The target is an SGNH hydrolase-type esterase domain-containing protein from Platyhelminthes.

Target sequence: MAADVPSQPEDPEGHGSWLSQHTRFVCQAKEREPDVLLIGDSVLSNFQHSYSYKQYIEPLHCLNFSIQNDQTQNVLWRILNGELDEIKVKVIVLAVGTHNKHSANEICAGIKKIIQVIKEKQPTAYIIVMVSQNYTTFNMYFL

Starting antibody Fv, with heavy (HC) and light (LC) chains each numbered sequentially: VH: EVKLQESGGGLVQPGGSLKLSCATSGFTFSYFDMYWVRQTPEKRLEWVAYINDEGDSTYYPDTVKGRFTISRDNAKNTLYLQMSRLKSEDTAMYYCARERGRGKLDYWGQGTTVTVSS VL: DIVLTQSPSSLSASLGDTITITCHASQNIGNSLSWYQQKPGNIPKLLIYKASNLQTGVPSRFSGSGSGTGFTLTISSLQPEDIATYYCQQYNTRPSTFGGGTKLEIK

Predicted starting complex, target first:
Amino acid sequence: MAADVPSQPEDPEGHGSWLSQHTRFVCQAKEREPDVLLIGDSVLSNFQHSYSYKQYIEPLHCLNFSIQNDQTQNVLWRILNGELDEIKVKVIVLAVGTHNKHSANEICAGIKKIIQVIKEKQPTAYIIVMVSQNYTTFNMYFL
Amino acid sequence: EVKLQESGGGLVQPGGSLKLSCATSGFTFSYFDMYWVRQTPEKRLEWVAYINDEGDSTYYPDTVKGRFTISRDNAKNTLYLQMSRLKSEDTAMYYCARERGRGKLDYWGQGTTVTVSS
Amino acid sequence: DIVLTQSPSSLSASLGDTITITCHASQNIGNSLSWYQQKPGNIPKLLIYKASNLQTGVPSRFSGSGSGTGFTLTISSLQPEDIATYYCQQYNTRPSTFGGGTKLEIK
Repeated sequence: MAADVPSQPEDPEGHGSWLSQHTRFVCQAKEREPDVLLIGDSVLSNFQHSYSYKQYIEPLHCLNFSIQNDQTQNVLWRILNGELDEIKVKVIVLAVGTHNKHSANEICAGIKKIIQVIKEKQPTAYIIVMVSQNYTTFNMYFL
Repeated sequence: EVKLQESGGGLVQPGGSLKLSCATSGFTFSYFDMYWVRQTPEKRLEWVAYINDEGDSTYYPDTVKGRFTISRDNAKNTLYLQMSRLKSEDTAMYYCARERGRGKLDYWGQGTTVTVSS
Repeated sequence: DIVLTQSPSSLSASLGDTITITCHASQNIGNSLSWYQQKPGNIPKLLIYKASNLQTGVPSRFSGSGSGTGFTLTISSLQPEDIATYYCQQYNTRPSTFGGGTKLEIK
């Protein structure tokens, strides 16, 4: 499961919860009118509850398409399969890679593919990328 | 057809408690953030509680923080407001409202009246 | 809290007139302002969001403008059904706050 090849995560218990969350996000994209979209893994869920998020991000009326433990290839699959098709936003915040089982170079390749798809589907959106190199540091890139 | 129906209002003494409910239908409730907004006898509109779509983020203005608790049951398509230590200033018509995005409250319920009198 | 000051507090106008209602914010709120109409005995109804965007189903005689701290609701070609109280709302900063309302009557 390469970090830059779109794929669904493994579902060993057969619950379908990941696909159900994805389906929810596709439907929400049709119904909601956010200015800011958050896409990524559980880091965004933790960030959502932080003081910094509540002070600076939440006033911007965000919609959060995060799934716990998601990897770059899983996010790539979701945005290629409807999550960005019926929505138009001003800003997209991408945070993914912390849960990948890949090298830093492989994660970077996955993130670059995700950015490419975002630029194709949301050509007028500003892209903010939060990148972790070692679980203890994050960098923000404005594109 | 989108419908929101509040219930649970009534007359209560200062210091008392009430729990309001907002039953929803005609849309997928779990997709939307929700608000409680009240209208005072002086016709002022005041936001009193916010809850996000999954129910894991809530906000209150200082006037009600610590006394009011918003919650939701997405399986039952119902929004709640638990009000405690009620004051005369809490007398109002209480509306639930759906947020589509950017604070846009596009559907409101019919309201339920809460009267706090000593 | 951000204070929204509406002006005028009440207004009387004739059918067919064009009227304006203003909303002043105590701080810069960008374009994070909505307008609501509340007809007598009814619940509030969203008219305009993002300062100038018409909500679906709202007649084009309603329009909004402004940004920062100064905002205007304009109603052209007044109709009898426009009798209502109009409220502005900011949602830039929590707690979200409302203006005091402008009562419109048709003489």

All structures and outcomes here come from computational prediction, not measurement.

## Mutant 1: HC 59, 100 and 103

The HC takes asparagine in place of Tyr59, glycine in place of Arg100 and alanine in place of Gly103. Predicted affinity drops sharply, and the starting design remains the incumbent. HC Tyr59 had met target Lys54 and Glu58, HC Arg100 had held target Glu31 through Glu33, and HC Gly103 had grazed target His61. The mutant cannot be placed reliably. Losing two large contacting side chains is a plausible cause, but no edit is isolated.

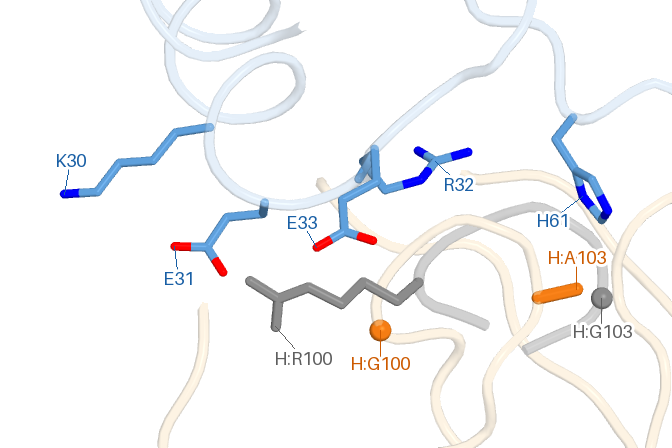
Glycine in place of HC Arg100 and alanine in place of HC Gly103, with old side chains gray, new ones orange, and target Lys30 through Glu33 and His61 blue. The close-ups each come from a single predicted structure, whose polar contacts are dashed; some don't hold up in repeat predictions, and the text doesn't count them.

## Mutant 2: HC 31 and 54, LC 91

The edits are asparagine in place of HC Tyr31, aspartate in place of HC Glu54 and leucine in place of LC Tyr91. This mutant seems, as modelled, to bind less strongly than the incumbent. HC Tyr31 had lain against target Arg24, Cys27 and Gln28, and LC Tyr91 against target His61, while HC Glu54 only brushed target Arg24. The pose becomes uncertain, perhaps because two aromatic surfaces are gone.

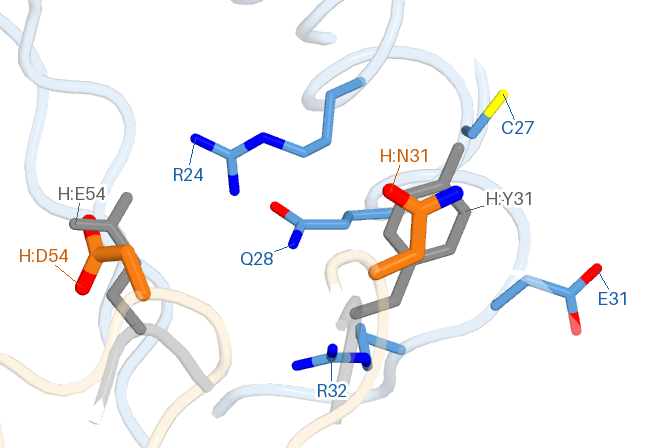
Asparagine in place of HC Tyr31 and aspartate in place of HC Glu54, near target Arg24, Cys27 and Gln28.

## Mutant 3: LC 93

Asparagine in place of LC Thr93 leaves the antibody a much weaker predicted binder. The threonine had no consistent target contact, so the contacts do not explain why a dependable pose is lost.

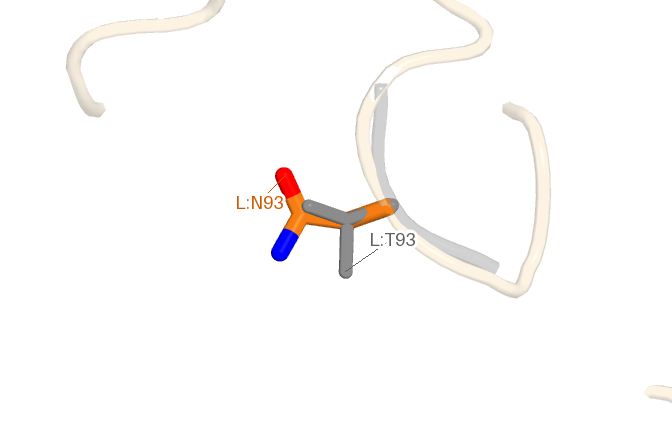
Asparagine in place of LC Thr93, overlaid on the incumbent's pose, with no target residue close enough to draw.

## Mutant 4: HC 30

With glutamine in place of HC Ser30, the antibody is expected to lose much of its affinity. The serine's backbone had hydrogen-bonded to target Arg24, and the mutant has no clear placement. The side chain may matter indirectly, by shaping the loop.

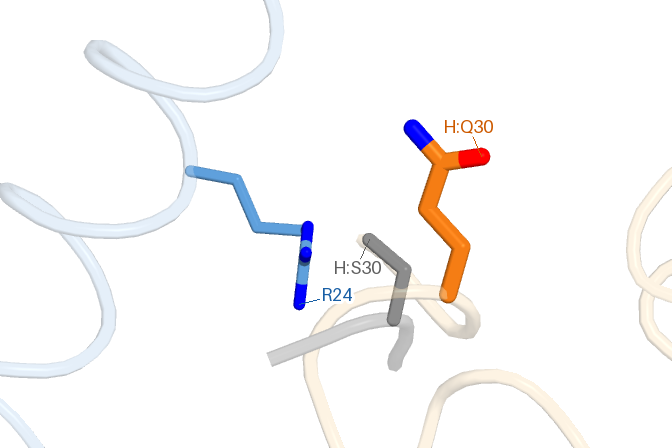
Glutamine in place of HC Ser30, beside target Arg24.

## Mutant 5: HC 56

For glycine in place of HC Asp56, the prediction in a word is neutral, and the incumbent stays. The aspartate rested against target His49, whereas glycine makes no lasting contact, suggesting that this interaction contributes little.

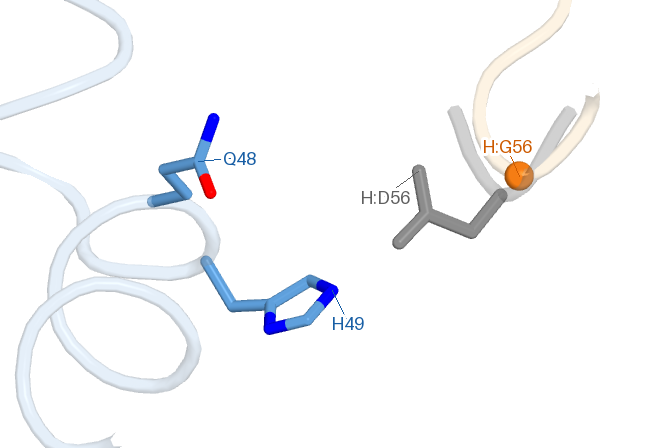
Glycine in place of HC Asp56, near target Gln48 and His49.

## Mutant 6: HC 30

With alanine in place of HC Ser30, interaction with the target is predicted to be strongly disfavoured. No trustworthy pose remains to show the backbone bond to target Arg24. Since small alanine and longer glutamine both fare badly, bulk alone is an unlikely cause. The serine hydroxyl may support the loop's conformation.

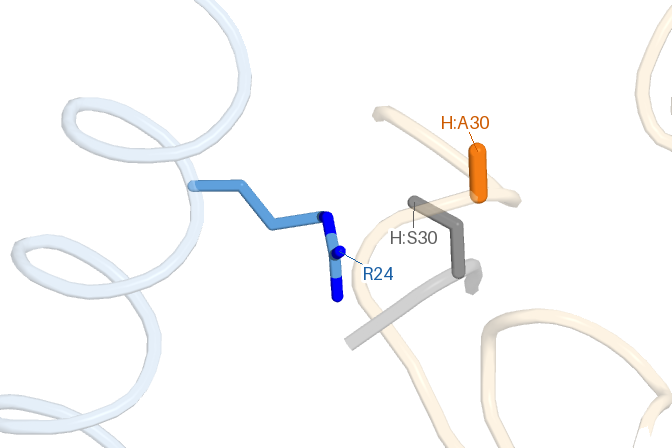
Alanine in place of HC Ser30, beside target Arg24.

## Mutant 7: LC 94

With glycine in place of LC Arg94, predicted affinity goes up, and this mutant becomes the incumbent. The arginine leaned on target Glu58 without forming a salt bridge, and glycine holds no regular contact. The contacts do not explain the gain, though a long, charged side chain may be costly when left unpaired.

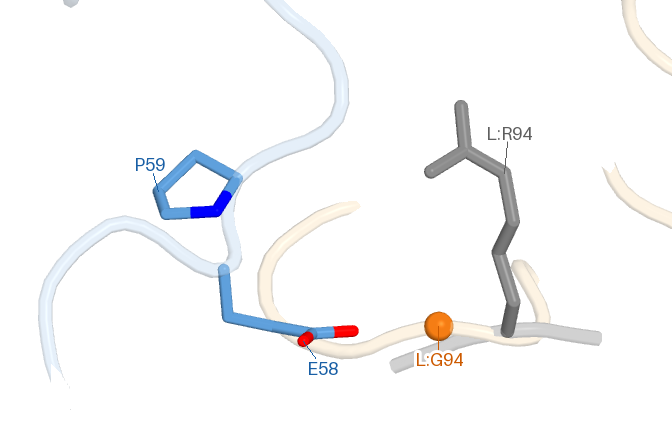
Glycine in place of LC Arg94, near target Glu58 and Pro59.

## Mutant 8: HC 54, 99 and 102

The HC takes asparagine in place of Glu54, leucine in place of Glu99 and glutamine in place of Arg102. The prediction suggests stronger binding than the incumbent's, and all three edits carry forward.

In the outgoing incumbent, HC Glu54 formed a salt bridge with target Arg24, and HC Glu99 hydrogen-bonded to target His61. HC Arg102 paired with target Asp35 and bonded to the target backbone at Glu33 and Lys88. Now HC Asn54 has no stable partner, HC Leu99 grazes target Arg32, and HC Gln102 skims target Glu33, Asp35 and His61. Elsewhere, HC Lys104 settles against target Glu33, and LC Tyr91 loses its backbone bond to target His61.

The lost polar contacts make the gain hard to explain. Burying fewer charges may lower the cost of shedding water, but no single edit can take the credit.

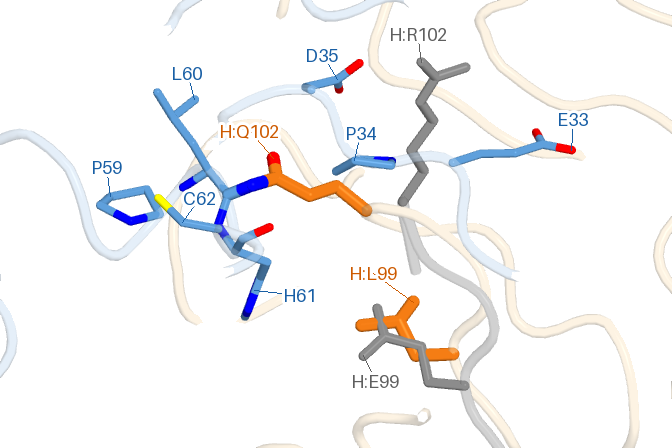
Glutamine in place of HC Arg102 and leucine in place of HC Glu99, near target Glu33, Asp35 and His61.

## Mutant 9: HC 32

Leucine in place of HC Phe32 leaves a far weaker binder by prediction. The ring had pressed against target Glu31 and Arg32, and with leucine the docking is unresolved. A flat face probably suits the aliphatic stems of these charged residues better than a branched side chain does.

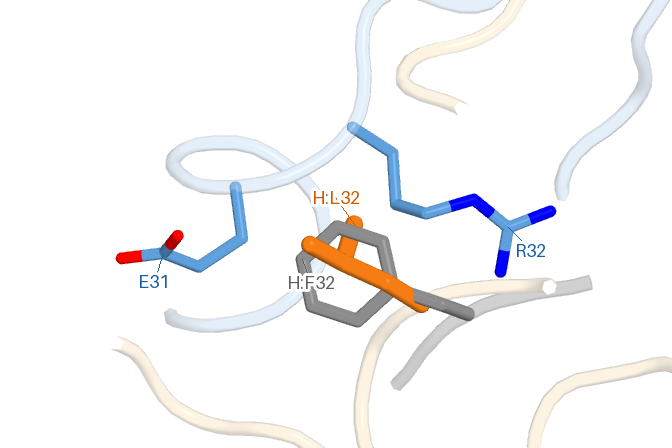
Leucine in place of HC Phe32, beside target Glu31 and Arg32.

## Mutant 10: LC 50

The mutant with isoleucine in place of LC Lys50 is expected to lose affinity heavily. No convincing pose emerges. The lysine has no persistent contact in the incumbent, but it paired with target Asp35 in the starting design, so its charge may still complement this acidic patch.

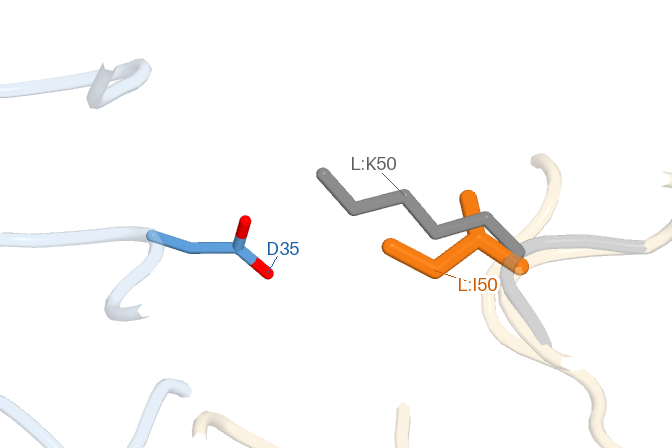
Isoleucine in place of LC Lys50, overlaid on the incumbent's pose near target Asp35.

## Mutant 11: HC 102

Summed up in a word, the prediction for lysine in place of HC Gln102 is worse. Glutamine lightly touched target Glu33, Asp35 and His61, whereas lysine bonds to the backbone of target Pro59 and lies along target Leu60 and His61. The pose shifts, and packing is lost between HC Tyr31 and target Glu31 and between HC Arg100 and target Glu33. Those losses apparently outweigh the new contacts.

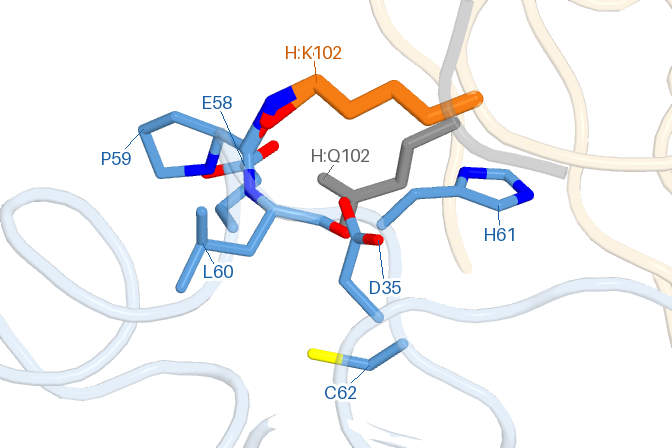
Lysine in place of HC Gln102, near target Asp35, Pro59, Leu60 and His61.

## Mutant 12: HC 100

With histidine in place of HC Arg100, the modelled interaction is heavily disfavoured. Arginine made a salt bridge with target Glu33 amid backbone-mediated hydrogen bonds along target Glu31 through Glu33. The mutant finds no reliable pose, probably because histidine is shorter and mostly uncharged.

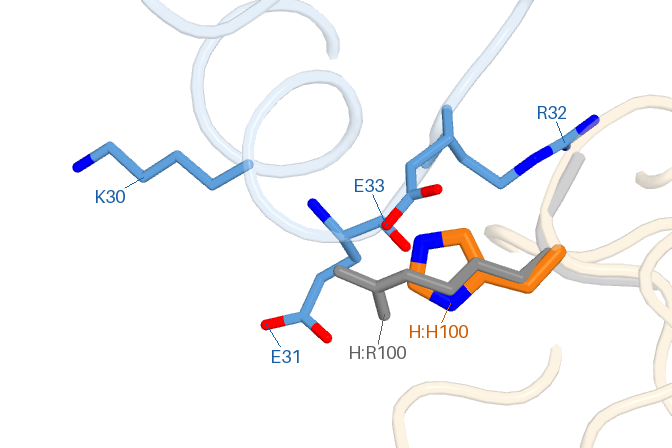
Histidine in place of HC Arg100, overlaid on the incumbent's pose beside target Lys30 through Glu33.

## Mutant 13: HC 31, LC 49 and 94

The edits are histidine in place of HC Tyr31, tryptophan in place of LC Tyr49 in the framework, and valine in place of LC Gly94. Predicted affinity falls steeply. HC Tyr31 had covered target Arg24, Cys27, Gln28 and Glu31, while LC Tyr49 and Gly94 only brushed target Glu33 and Pro59, respectively. The new arrangement is uncertain. The HC edit puts the most contact at risk, but any of the three could be responsible.

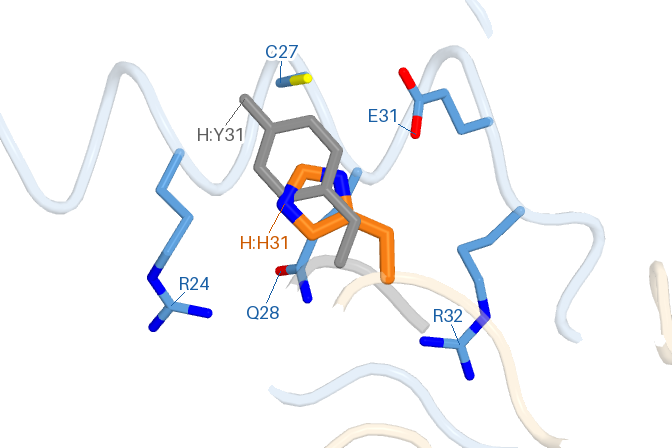
Histidine in place of HC Tyr31, near target Arg24, Cys27, Gln28, Glu31 and Arg32.

## Mutant 14: HC 59 and 100, LC 49

This mutant has tryptophan in place of HC Tyr59, leucine in place of HC Arg100 and phenylalanine in place of LC Tyr49. It appears, as computed, to bind far less strongly than the incumbent. The HC tyrosine had met target Glu58, the LC tyrosine had grazed target Glu33, and the new contacts cannot be assigned. Leucine cannot replace the arginine's salt bridge to target Glu33, which fits mutant 12, although the other edits may contribute.

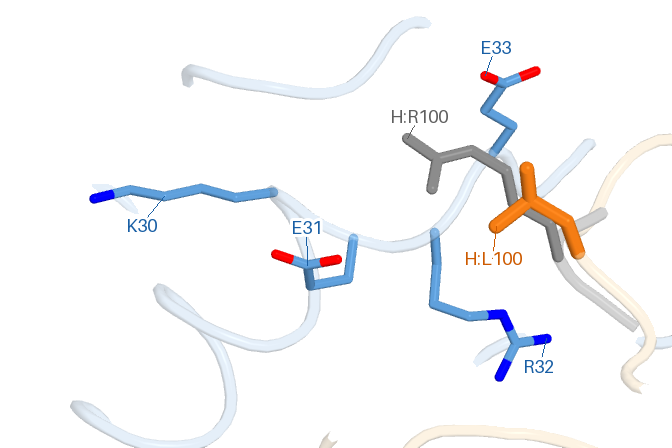
Leucine in place of HC Arg100, overlaid on the incumbent's pose beside target Lys30 through Glu33.

## Mutant 15: LC 94

Arginine in place of LC Gly94 makes the antibody a stronger predicted binder and the new incumbent. Where glycine scarcely reached target Pro59, arginine rests against target Glu58 and Pro59, forms a salt bridge with that glutamate and bonds to the backbone of target Lys54. HC Tyr50 also meets target Glu58, and the backbones of HC Gln102 and Gly103 bond to target His61.

This reverses mutant 7. The three intervening HC edits presumably let the arginine make polar interactions that it originally lacked.

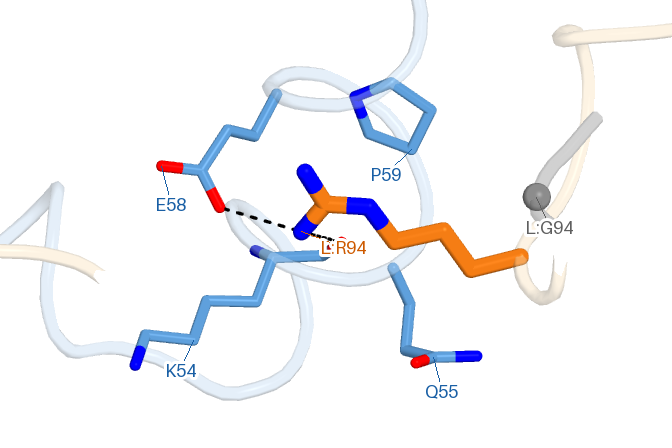
Arginine in place of LC Gly94, near target Lys54, Gln55, Glu58 and Pro59.

## Mutant 16: LC 92

With leucine in place of LC Asn92, the antibody is expected to keep about the incumbent's affinity, and the edit is not retained. Both residues merely skim target Pro59 and Leu60, so added hydrophobicity seems to offer little.

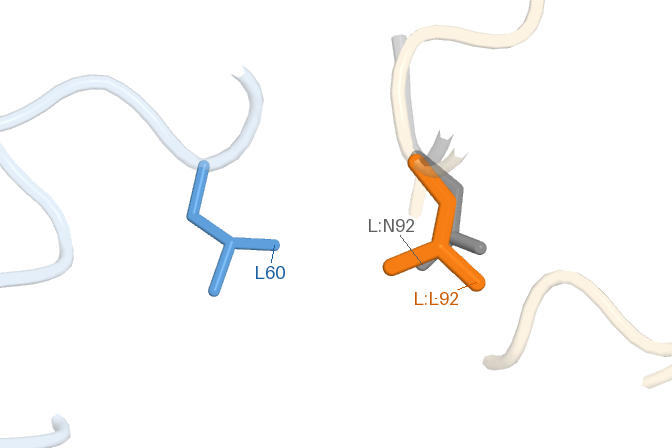
Leucine in place of LC Asn92, beside target Leu60.

## The resulting design and the target's preferences

Mutant 15 is the overall best, with far better predicted binding than the starting design. Its net edits are all in the HC: asparagine in place of Glu54, leucine in place of Glu99 and glutamine in place of Arg102.

Final sequence: VH: EVKLQESGGGLVQPGGSLKLSCATSGFTFSYFDMYWVRQTPEKRLEWVAYINDNGDSTYYPDTVKGRFTISRDNAKNTLYLQMSRLKSEDTAMYYCARLRGQGKLDYWGQGTTVTVSS VL: DIVLTQSPSSLSASLGDTITITCHASQNIGNSLSWYQQKPGNIPKLLIYKASNLQTGVPSRFSGSGSGTGFTLTISSLQPEDIATYYCQQYNTRPSTFGGGTKLEIK

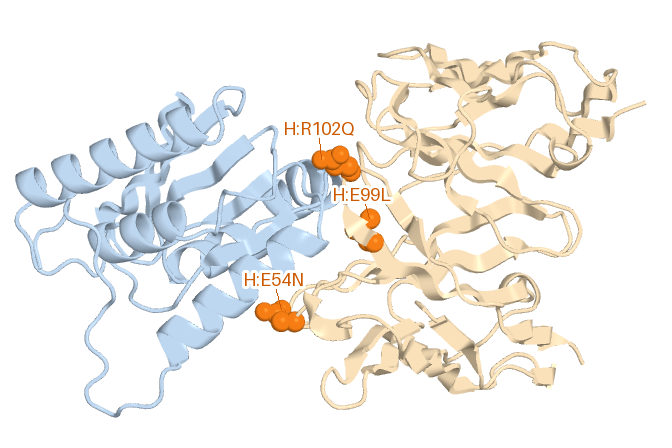
The final complex, with the target pale blue, the binder pale orange and side chains that differ from the start as orange spheres.

Along target Arg24 through Glu33, the predictions favour serine at HC 30, phenylalanine at HC 32 and arginine at HC 100, each supported by single edits. Tyrosine at HC 31 also looks valuable, though it changes only in combinations. The salt bridges from HC Asp33 to target Arg32 and from HC Lys104 to target Glu33 remain untested.

They also favour lysine at LC 50 near target Asp35 and, as a set, uncharged asparagine, leucine and glutamine at HC 54, 99 and 102, the last two meeting target His61. With that set present, arginine is preferred to glycine at LC 94, facing target Glu58.

The predictions argue against lysine at HC 102, despite the acidic residues nearby, and against asparagine at LC 93, despite that position's lack of steady contact. HC 56 and LC 92 tolerate the edits tried, without predicted benefit.